The target was a biofilm development regulator of the YmgB/AriR family from Pantoea, possibly a single domain of the protein: MQQTLITSEYEMSAFLQAFDERYDDEKRVLSEAVVFLLARSGRASRKAILLYLIAELEGTQDVIRLNVLRSCLELVTRPADYTDN

The starting design was a 92-residue minibinder: MRLSREEMRRILRRLFRRYLRRHVDEESGRFLAEHEEVIIEIFLVIYIEDGEPPDEEEFEEEFEAFLQRLIRIYERQYRLERRELRRRRRRQ

This is the structural model for those sequences.
């Protein structure tokens, strides 16, 4: 439901604007995920974004990046305490 | 009869806690328990939100396989965070 499907860079911008501005690092990672998914299949679903994030978590040993990736998982899975359609 | 999302959460909480008791050491278990809600929600998004709920046997098996994957990630993150804190203390 919330952020369930992104098919364009316009929708990506709207998706990222739903997150508080203090999440700059998380927004960069989520932008990377969406750009990758759009290039690969033309769509970025919430499920695809989560799977991307999980794969990134499994592949990194940098603690700073791990913290950002974990925060991304929490932002994407958080119930709609922020409004979206 | 189909399970509601809340009923699925209750089942997943029981499965999560059972798994931690059986397969995860006490220290890692306490850390992972702090992330129970997030882990359950990730599973629901990946397996349920855009598809049909699996039958009960598949549901349990898929959740336990998924838990193994996420628990390894969270255990590693916990260890790396402690290592980073020790590095910072040595520089100070």
């Amino acid at each position: 439901m919330q952020q369930t499907l992104i098919t364009s860079e316009y929708e990506m911008s709207a998706f990222l604007q739903a997150f508080d501005e203090r999440y700059d690092d998380e927004k960069r990672v989520l932008s990377e995920a969406v750009v990758f998914l759009l290039a690969r299949s033309g769509r970025a679903s919430r499920k695809a974004i989560l799977l991307y994030l999980i794969a990134e978590l499994e592949g990194t040993q940098d603690v700073i990046r791990l913290n950002v990736l974990r925060s991304c998982l929490e932002l994407v899975t958080r119930p709609a305490d922020y409004t979206d359609n | 009869m189909r399970l509601s999302r809340e009923e699925m959460r209750r089942i997943l909480r029981r499965l999560f806690r059972r798994y931690l008791r059986r397969h995860v050491d006490e220290e890692s278990g306490r850390f992972l328990a702090e992330h129970e809600e997030v882990i359950i929600e990730i599973f629901l998004v990946i397996y349920i939100e855009d598809g049909e709920p699996p039958d009960e046997e598949e549901f349990e098996e898929e959740f336990e396989a998924f838990l193994q994957r996420l628990i390894r990630i969270y255990e590693r993150q916990y260890r790396l965070e402690r290592r980073e804190l020790r590095r910072r203390r040595r520089r100070q």

The site was a mostly helical surface of the target. Its nonpolar residues L50, L51, I54, L57, V63, L66 and L73 lay among the charged R46, K47, E58, R70 and E74, with polar residues such as Q61, N67 and T77 nearby. The binder met it with helices 2 and 3.

All structures and binding effects described here were predicted by a model and are not experimental results. Each step mutated the parent, meaning the best binder up to that point, and was compared with it.

## Step 1: L80V

L80V left the predicted complex about as stable as before. On binder helix 3, L80 had rested against target Q61 and L66, while the shorter valine made no lasting contact. That packing apparently contributed little, and the starting design remained the parent.

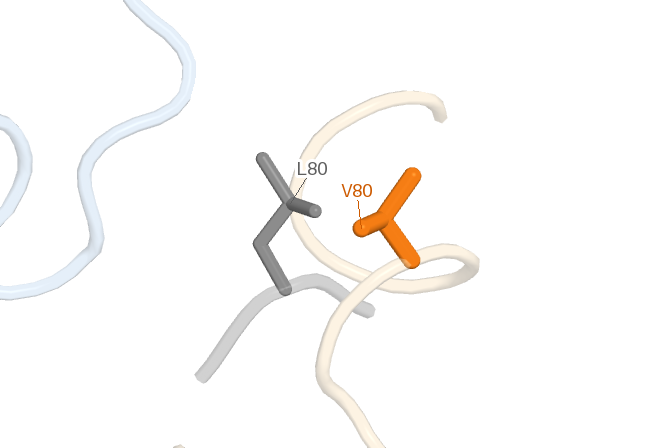
L80V, with the old binder laid onto the new pose, the old side chain gray and the new one orange; target residues, blue in these close-ups, are too distant to appear. Dashes in these pictures mark polar contacts in a single prediction; the discussion ignores those that don't recur across predictions.

## Step 2: R69K

The predicted affinity with R69K roughly equalled the parent's. Lysine kept this helix 3 position's salt bridge to target E58 but lost arginine's contact with target I54, and binder I42 replaced I46 against target L50. Either positive side chain seemed to serve. The mutation was not kept.

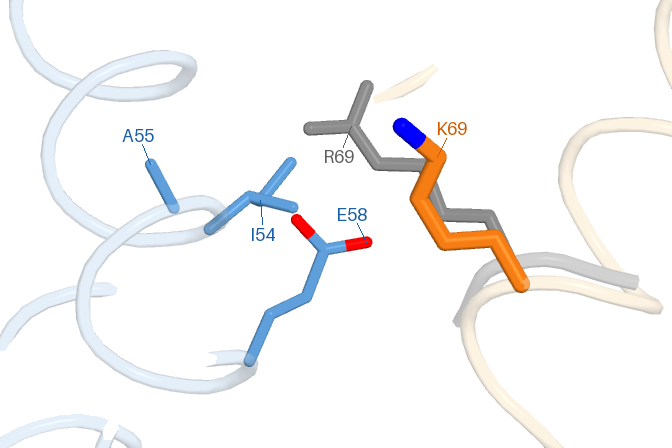
R69K beside target I54, A55 and E58.

## Step 3: I46W and R76T

All told, the variant with I46W and R76T was predicted to bind more weakly. On helix 2, tryptophan still touched target K47 and L51 but lost isoleucine's contact with target L50 and its backbone hydrogen bond to K47. On helix 3, R76 had hydrogen-bonded to the backbone of target L57 and E58, whereas threonine only grazed target Q61. Either a poorly fitting ring or the lost reach could have been responsible, and both mutations were dropped.

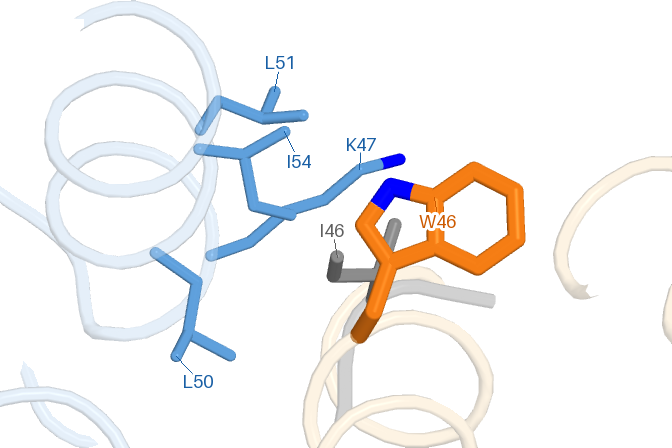
I46W among target K47, L50, L51 and I54.

## Step 4: Q77F

Q77F made little difference to the complex's computed stability. The helix 3 glutamine had lain against target L66 and R70 and hydrogen-bonded to target N67 and R70. Phenylalanine could only pack, here against L66 and N67, so nonpolar contact may have offset the lost hydrogen bonds. The parent stayed.

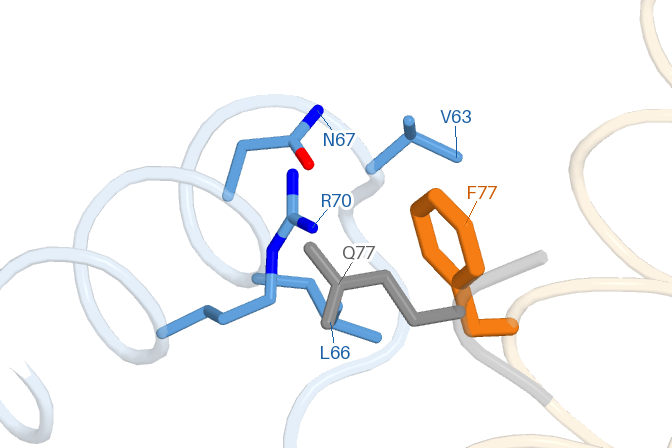
Q77F near target V63, L66, N67 and R70.

## Step 5: S4P

With S4P, modelled affinity was level with the parent's. Neither serine nor proline engaged the target from this loop near the binder's N-terminus, and the mutation was not retained.

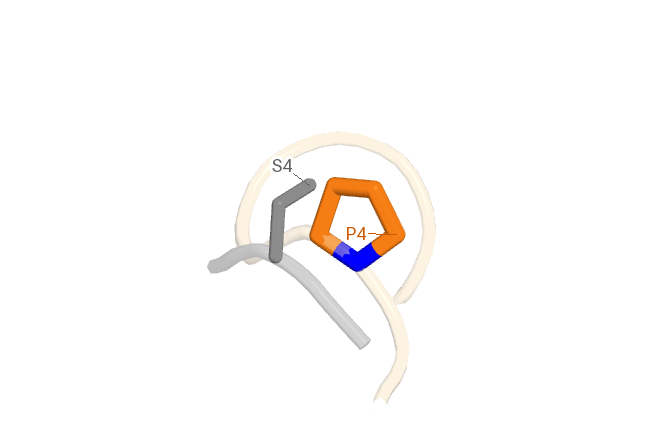
S4P, with no target residue near enough to draw.

## Step 6: D50E, R69Q, L70G and L80Y

The variant combining D50E, R69Q, L70G and L80Y was expected to bind less strongly. The longer E50, in a binder loop, gained a salt bridge to target K47, but helix 3 lost much of its hold. Q69 could not form the salt bridge to target E58, G70 lost leucine's contact with target I54, and Y80 left target Q61 and L66, merely brushing V63. Binder Q77 also came away from target L66. Glycine may have weakened the helix as well, but no mutation could be blamed individually. None was kept.

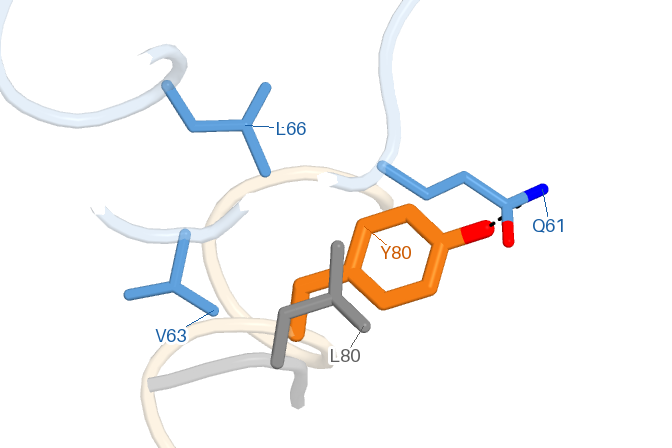
L80Y alongside target Q61, V63 and L66.

## Step 7: E37R

E37R stabilized the predicted complex. The helix 2 glutamate had made no steady contact, whereas arginine formed a salt bridge with target E74 and a hydrogen bond to the backbone of target T77. Binder V38 gained contact with target L73 and binder E41 with target T77, though I46 lost target L50. Reversing the charge near an acidic residue probably turned repulsion into attraction. This variant became the parent.

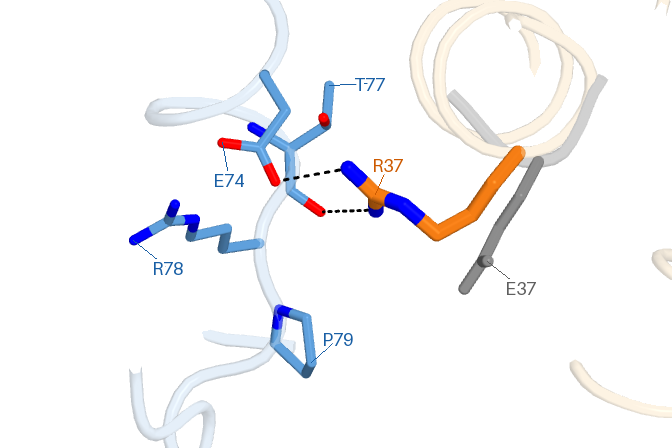
E37R with target E74, T77, R78 and P79.

## Step 8: V38T and R69V

The predicted affinity with V38T and R69V trailed the parent's. On helix 2, threonine preserved valine's contacts with target L73 and E74, but V69, short and uncharged, no longer engaged target E58. Binder R37 lost its salt bridge and L70 left target I54, while E84 gained contact with target V63. The lost charge pairs were a plausible cause, and the mutations were discarded.

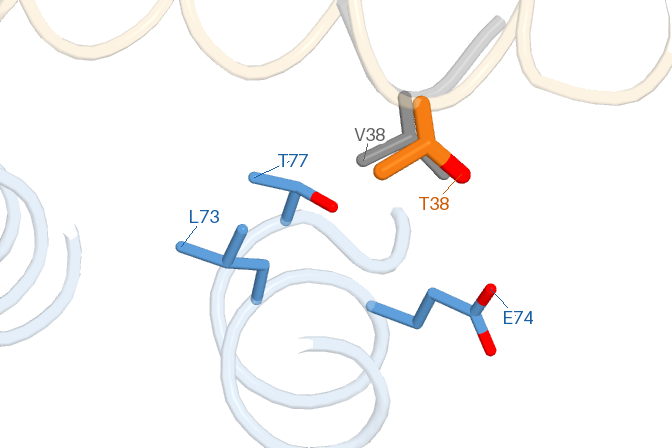
V38T next to target L73, E74 and T77.

## Step 9: R9K, I42T, I46V and E49D

Overall, R9K, I42T, I46V and E49D together scarcely changed predicted binding. Position 9, on helix 1, stayed clear of the target. On helix 2, I42 had sat against target L50 and L73, but the smaller, polar threonine made only glancing contacts. V46 kept the backbone hydrogen bond to target K47 and leaned on target L50 and L51. D49 paired with target K47 where E49 had paired with R46, and binder F66 reached target I54. Gains and losses may have cancelled, and the parent was unchanged.

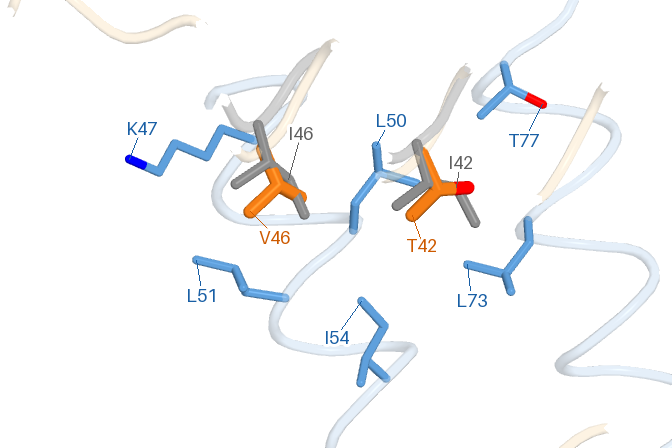
I46V and I42T facing target K47, L50, L51, I54, L73 and T77.

## Step 10: E49R and R69Y

E49R with R69Y severely destabilized the modelled complex. The variant could not be placed reliably on the target, so its contacts were unknown. In the parent, E49 had formed a salt bridge with target R46, and R69 with target E58. Arginine at 49 would have faced like charges, and tyrosine at 69 had no charge to offer, which together may explain the result. Neither was carried forward.

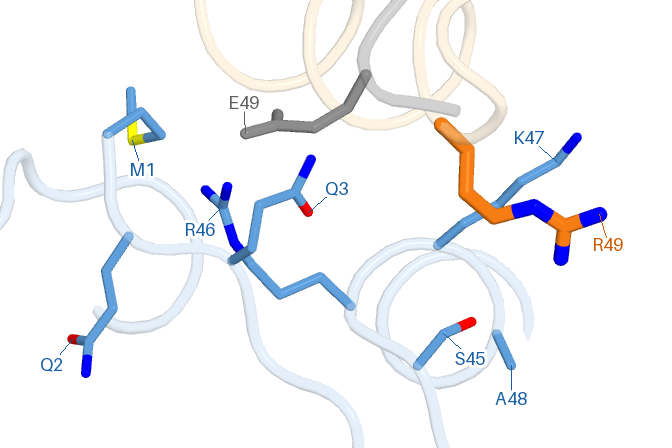
E49R, with the variant laid onto the earlier design's pose, near target Q3, R46 and K47.

## Step 11: R37A, E49K, R69E and R76M

Predicted affinity with R37A, E49K, R69E and R76M fell far below the parent's, and again no trustworthy pose emerged. Judging from the parent, K49 would have put positive charge by target R46, and E69 negative charge by target E58. A37 could not pair with target E74, nor could methionine repeat R76's hydrogen bonds to the backbone of target L57 and T60. The separate costs were unknown, and the set was dropped.

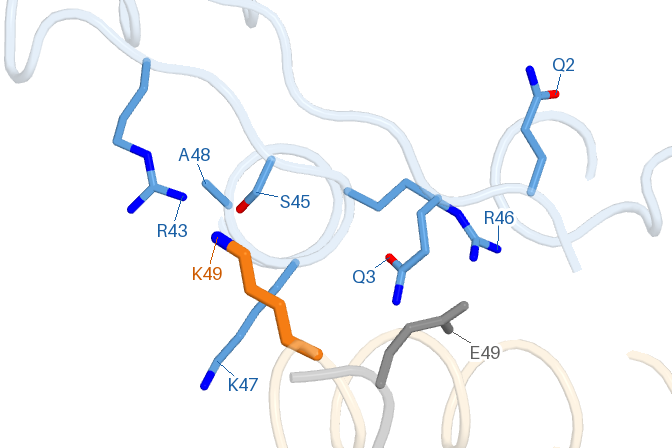
E49K, with the variant laid onto the earlier design's pose, near target R43, R46 and K47.

## Step 12: V38T and V45I

The V38T and V45I variant was predicted to bind much as the parent did. T38 again held target L73 and E74, and binder R37 again lost its salt bridge. On helix 2, the larger I45 added target T77 to valine's contacts with target R46 and L50. The result hinted that R69V had been the costlier mutation in step 8, unless V45I was compensating here. Neither mutation was adopted at this step.

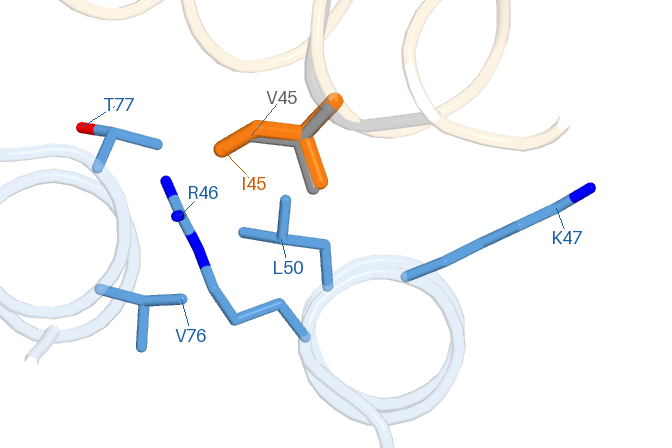
V45I amid target R46, K47, L50, V76 and T77.

## Step 13: V45I and Q77I

Paired with Q77I, V45I gave a more stable computed complex. I45 touched target K47 and T77 in addition to R46 and L50. I77 stayed against target L66 and R70 without glutamine's hydrogen bonds. Binder I46 regained target L50, L80 reached target V63, and E81 hydrogen-bonded to target N67, although R37 lost its salt bridge and L70 lost target I54. Fuller nonpolar packing was a likely reason, but neither mutation was tested alone. Both passed into the new parent.

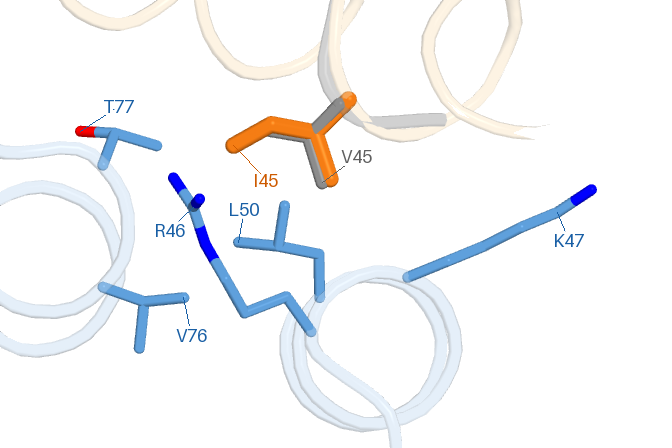
V45I and the surrounding target residues R46, K47, L50, V76 and T77.

## Step 14: H35Q, I42M, I73L and L85E

The predicted affinity with H35Q, I42M, I73L and L85E exceeded the parent's. The long, flexible M42 reached target I54 while keeping target L50 and L73. On helix 2, Q35 only skimmed target R70, where histidine had packed, and binder F31 now lay against that arginine. On helix 3, binder L73 kept isoleucine's contacts with target L57 and E58, and position 85 stayed off the target.

Binder R37 recovered its salt bridge to target E74 and added a hydrogen bond to target T77. Meanwhile I46 lost its backbone hydrogen bond, and the recent contacts of L80 and E81 with target V63 and N67 disappeared. Better coverage of the nonpolar patch may have helped, but the gain belonged to the set, which became the parent.

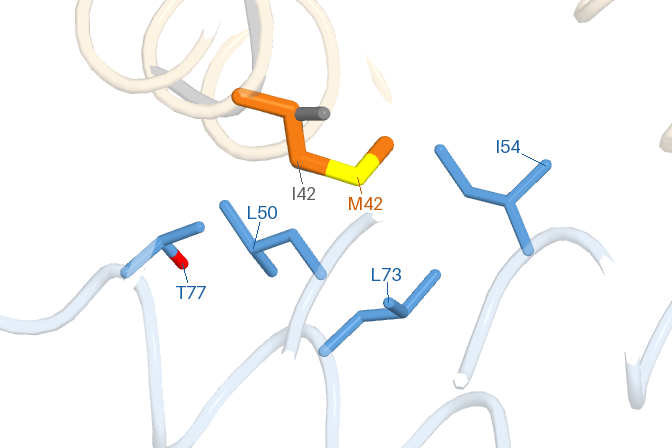
I42M among target L50, I54, L73 and T77.

## Step 15: Y74I

The Y74I variant was predicted to bind more weakly. The helix 3 tyrosine had only lightly touched target R70 and L73, and isoleucine made no steady contact. Binder I46 also lost target L51. These small changes did not fully explain the result; the ring may have supported the binder's own packing. Tyrosine was retained.

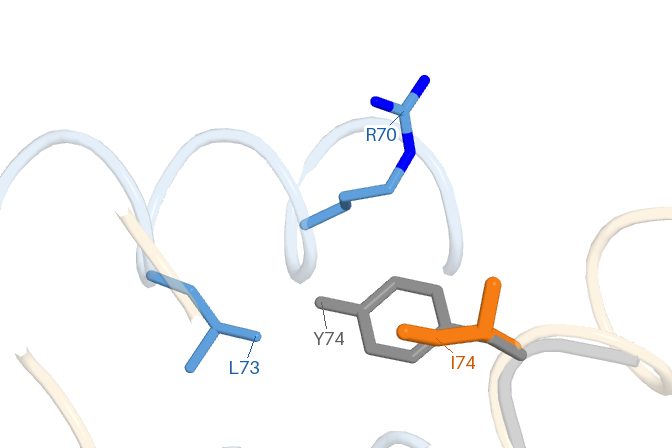
Y74I opposite target R70 and L73.

## Step 16: S28A

S28A left the modelled stability of the complex essentially unchanged. Neither side chain at this helix 2 position held any contact with the target, and the parent stayed.

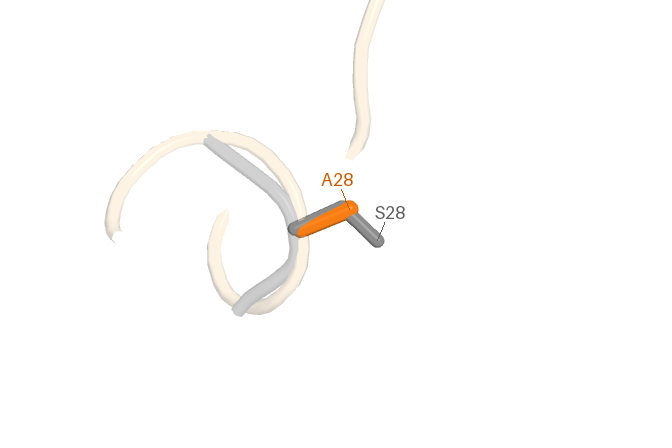
S28A, with no target residue close enough to show.

## Step 17: I46V and E49L

With I46V and E49L, expected affinity was below the parent's. V46 kept target K47 and L51 but lost L50. At position 49, glutamate and leucine alike only grazed target R46, yet removing a negative charge from this basic region could still have mattered. Since I46V had been tolerated in step 9, where position 49 stayed acidic, E49L was a reasonable but unconfirmed suspect. Both were dropped.

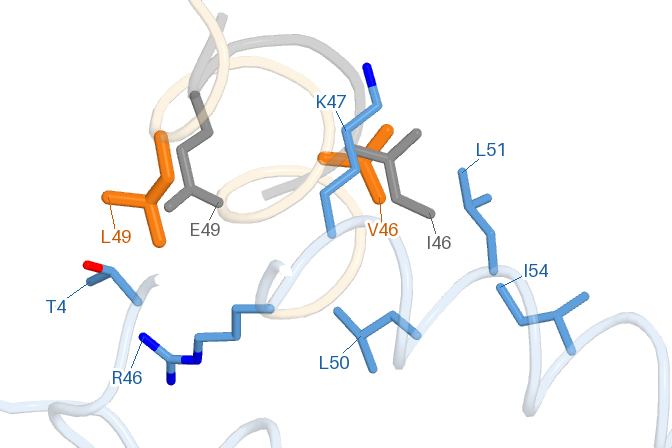
I46V and E49L near target R46, K47, L50 and L51.

## Step 18: L73I

The L73I variant showed no real difference in predicted binding. Restoring the original isoleucine kept contact with target E58 and lost target L57, while binder F66 gained target I54. This suggested that I73L had contributed little in step 14. Leucine remained in the parent.

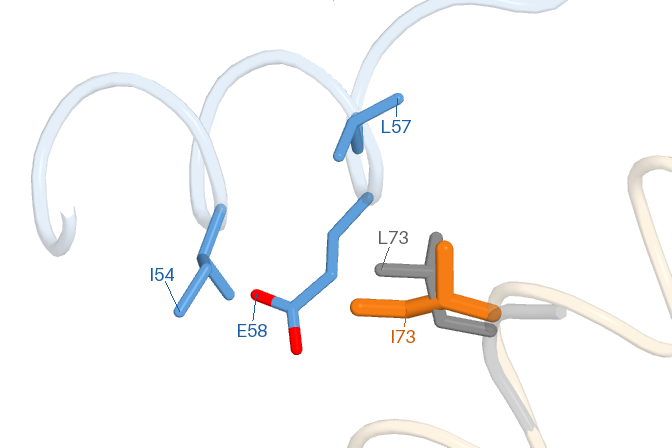
L73I beside target I54, L57 and E58.

## Step 19: R37E, V38T, E61R and I77F

Together, R37E, V38T, E61R and I77F destabilized the predicted complex. Glutamate at 37 lost arginine's salt bridge to target E74 and hydrogen bonds to target T77. T38 left target L73 and only brushed E74 and T77. Position 61, on helix 3, made no contact either way, while F77 kept target L66 and R70 and added N67. Binder F31 lost target R70, E41 lost target T77, and M42 shifted from target I54 to T77. Step 7 made the charge reversal at 37 a likely contributor, though it was not isolated here. None was kept.

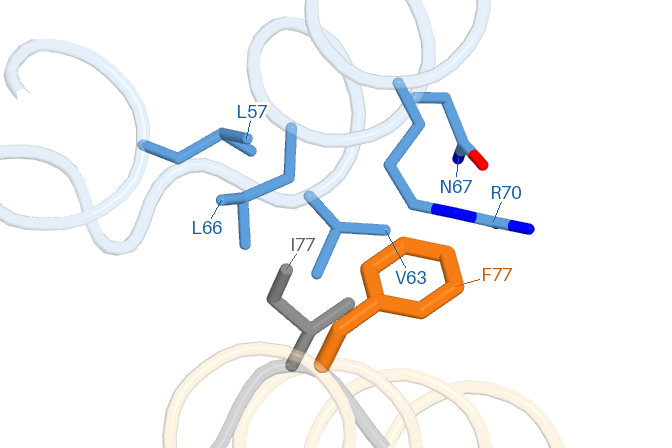
I77F with target L57, V63, L66, N67 and R70.

## The resulting design

The best design came from step 14 and carried H35Q, E37R, I42M, V45I, I73L, Q77I and L85E. It was predicted to bind far better than the starting design, with a confidently modelled interface.

Its sequence was: MRLSREEMRRILRRLFRRYLRRHVDEESGRFLAEQERVIIEMFLIIYIEDGEPPDEEEFEEEFEAFLQRLIRLYERIYRLERREERRRRRRQ

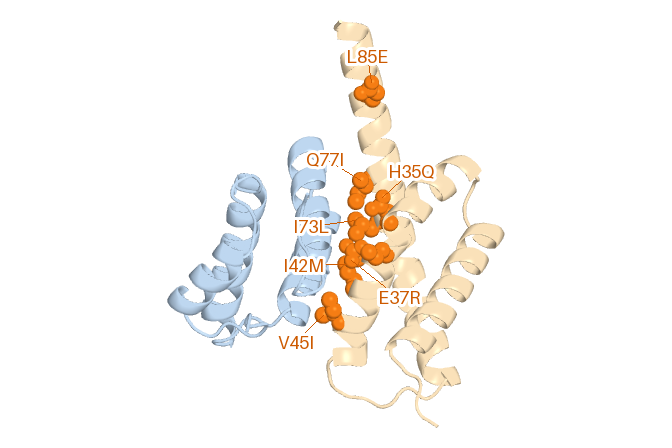
The whole final complex, with the target pale blue, the binder pale orange and side chains that differ from the start as orange spheres.

## What the target wanted

The predictions favored nonpolar side chains along binder helices 2 and 3. V38, M42, I45 and I46 covered the patch formed by target L50, L51, I54 and L73. Binder L70 met target I54, leucine or isoleucine served at 73 beside target E58, and I77 lay against target L66 and R70. Binder F31 also leaned on target R70, and tyrosine was preferred to isoleucine at 74 despite its slight contact.

Around this core, the predictions favored complementary charges. Arginine at binder 37, facing target E74 and T77, was the only mutation to improve predicted binding by itself. Position 69 suited arginine or lysine opposite target E58, and position 49 an acidic residue near target R46 and K47. Binder R76 reached the target backbone at L57 and T60, and E81 paired with target R70. Binder positions 4, 28 and 80 tolerated the single substitutions tried.

The main thing to avoid was disturbing that charge pattern: both variants with the largest predicted losses put a positive residue at 49 and removed the one at 69. Tryptophan at 46, glycine at 70 and replacements of R76 also appeared only in variants predicted to bind more weakly, though always alongside other mutations.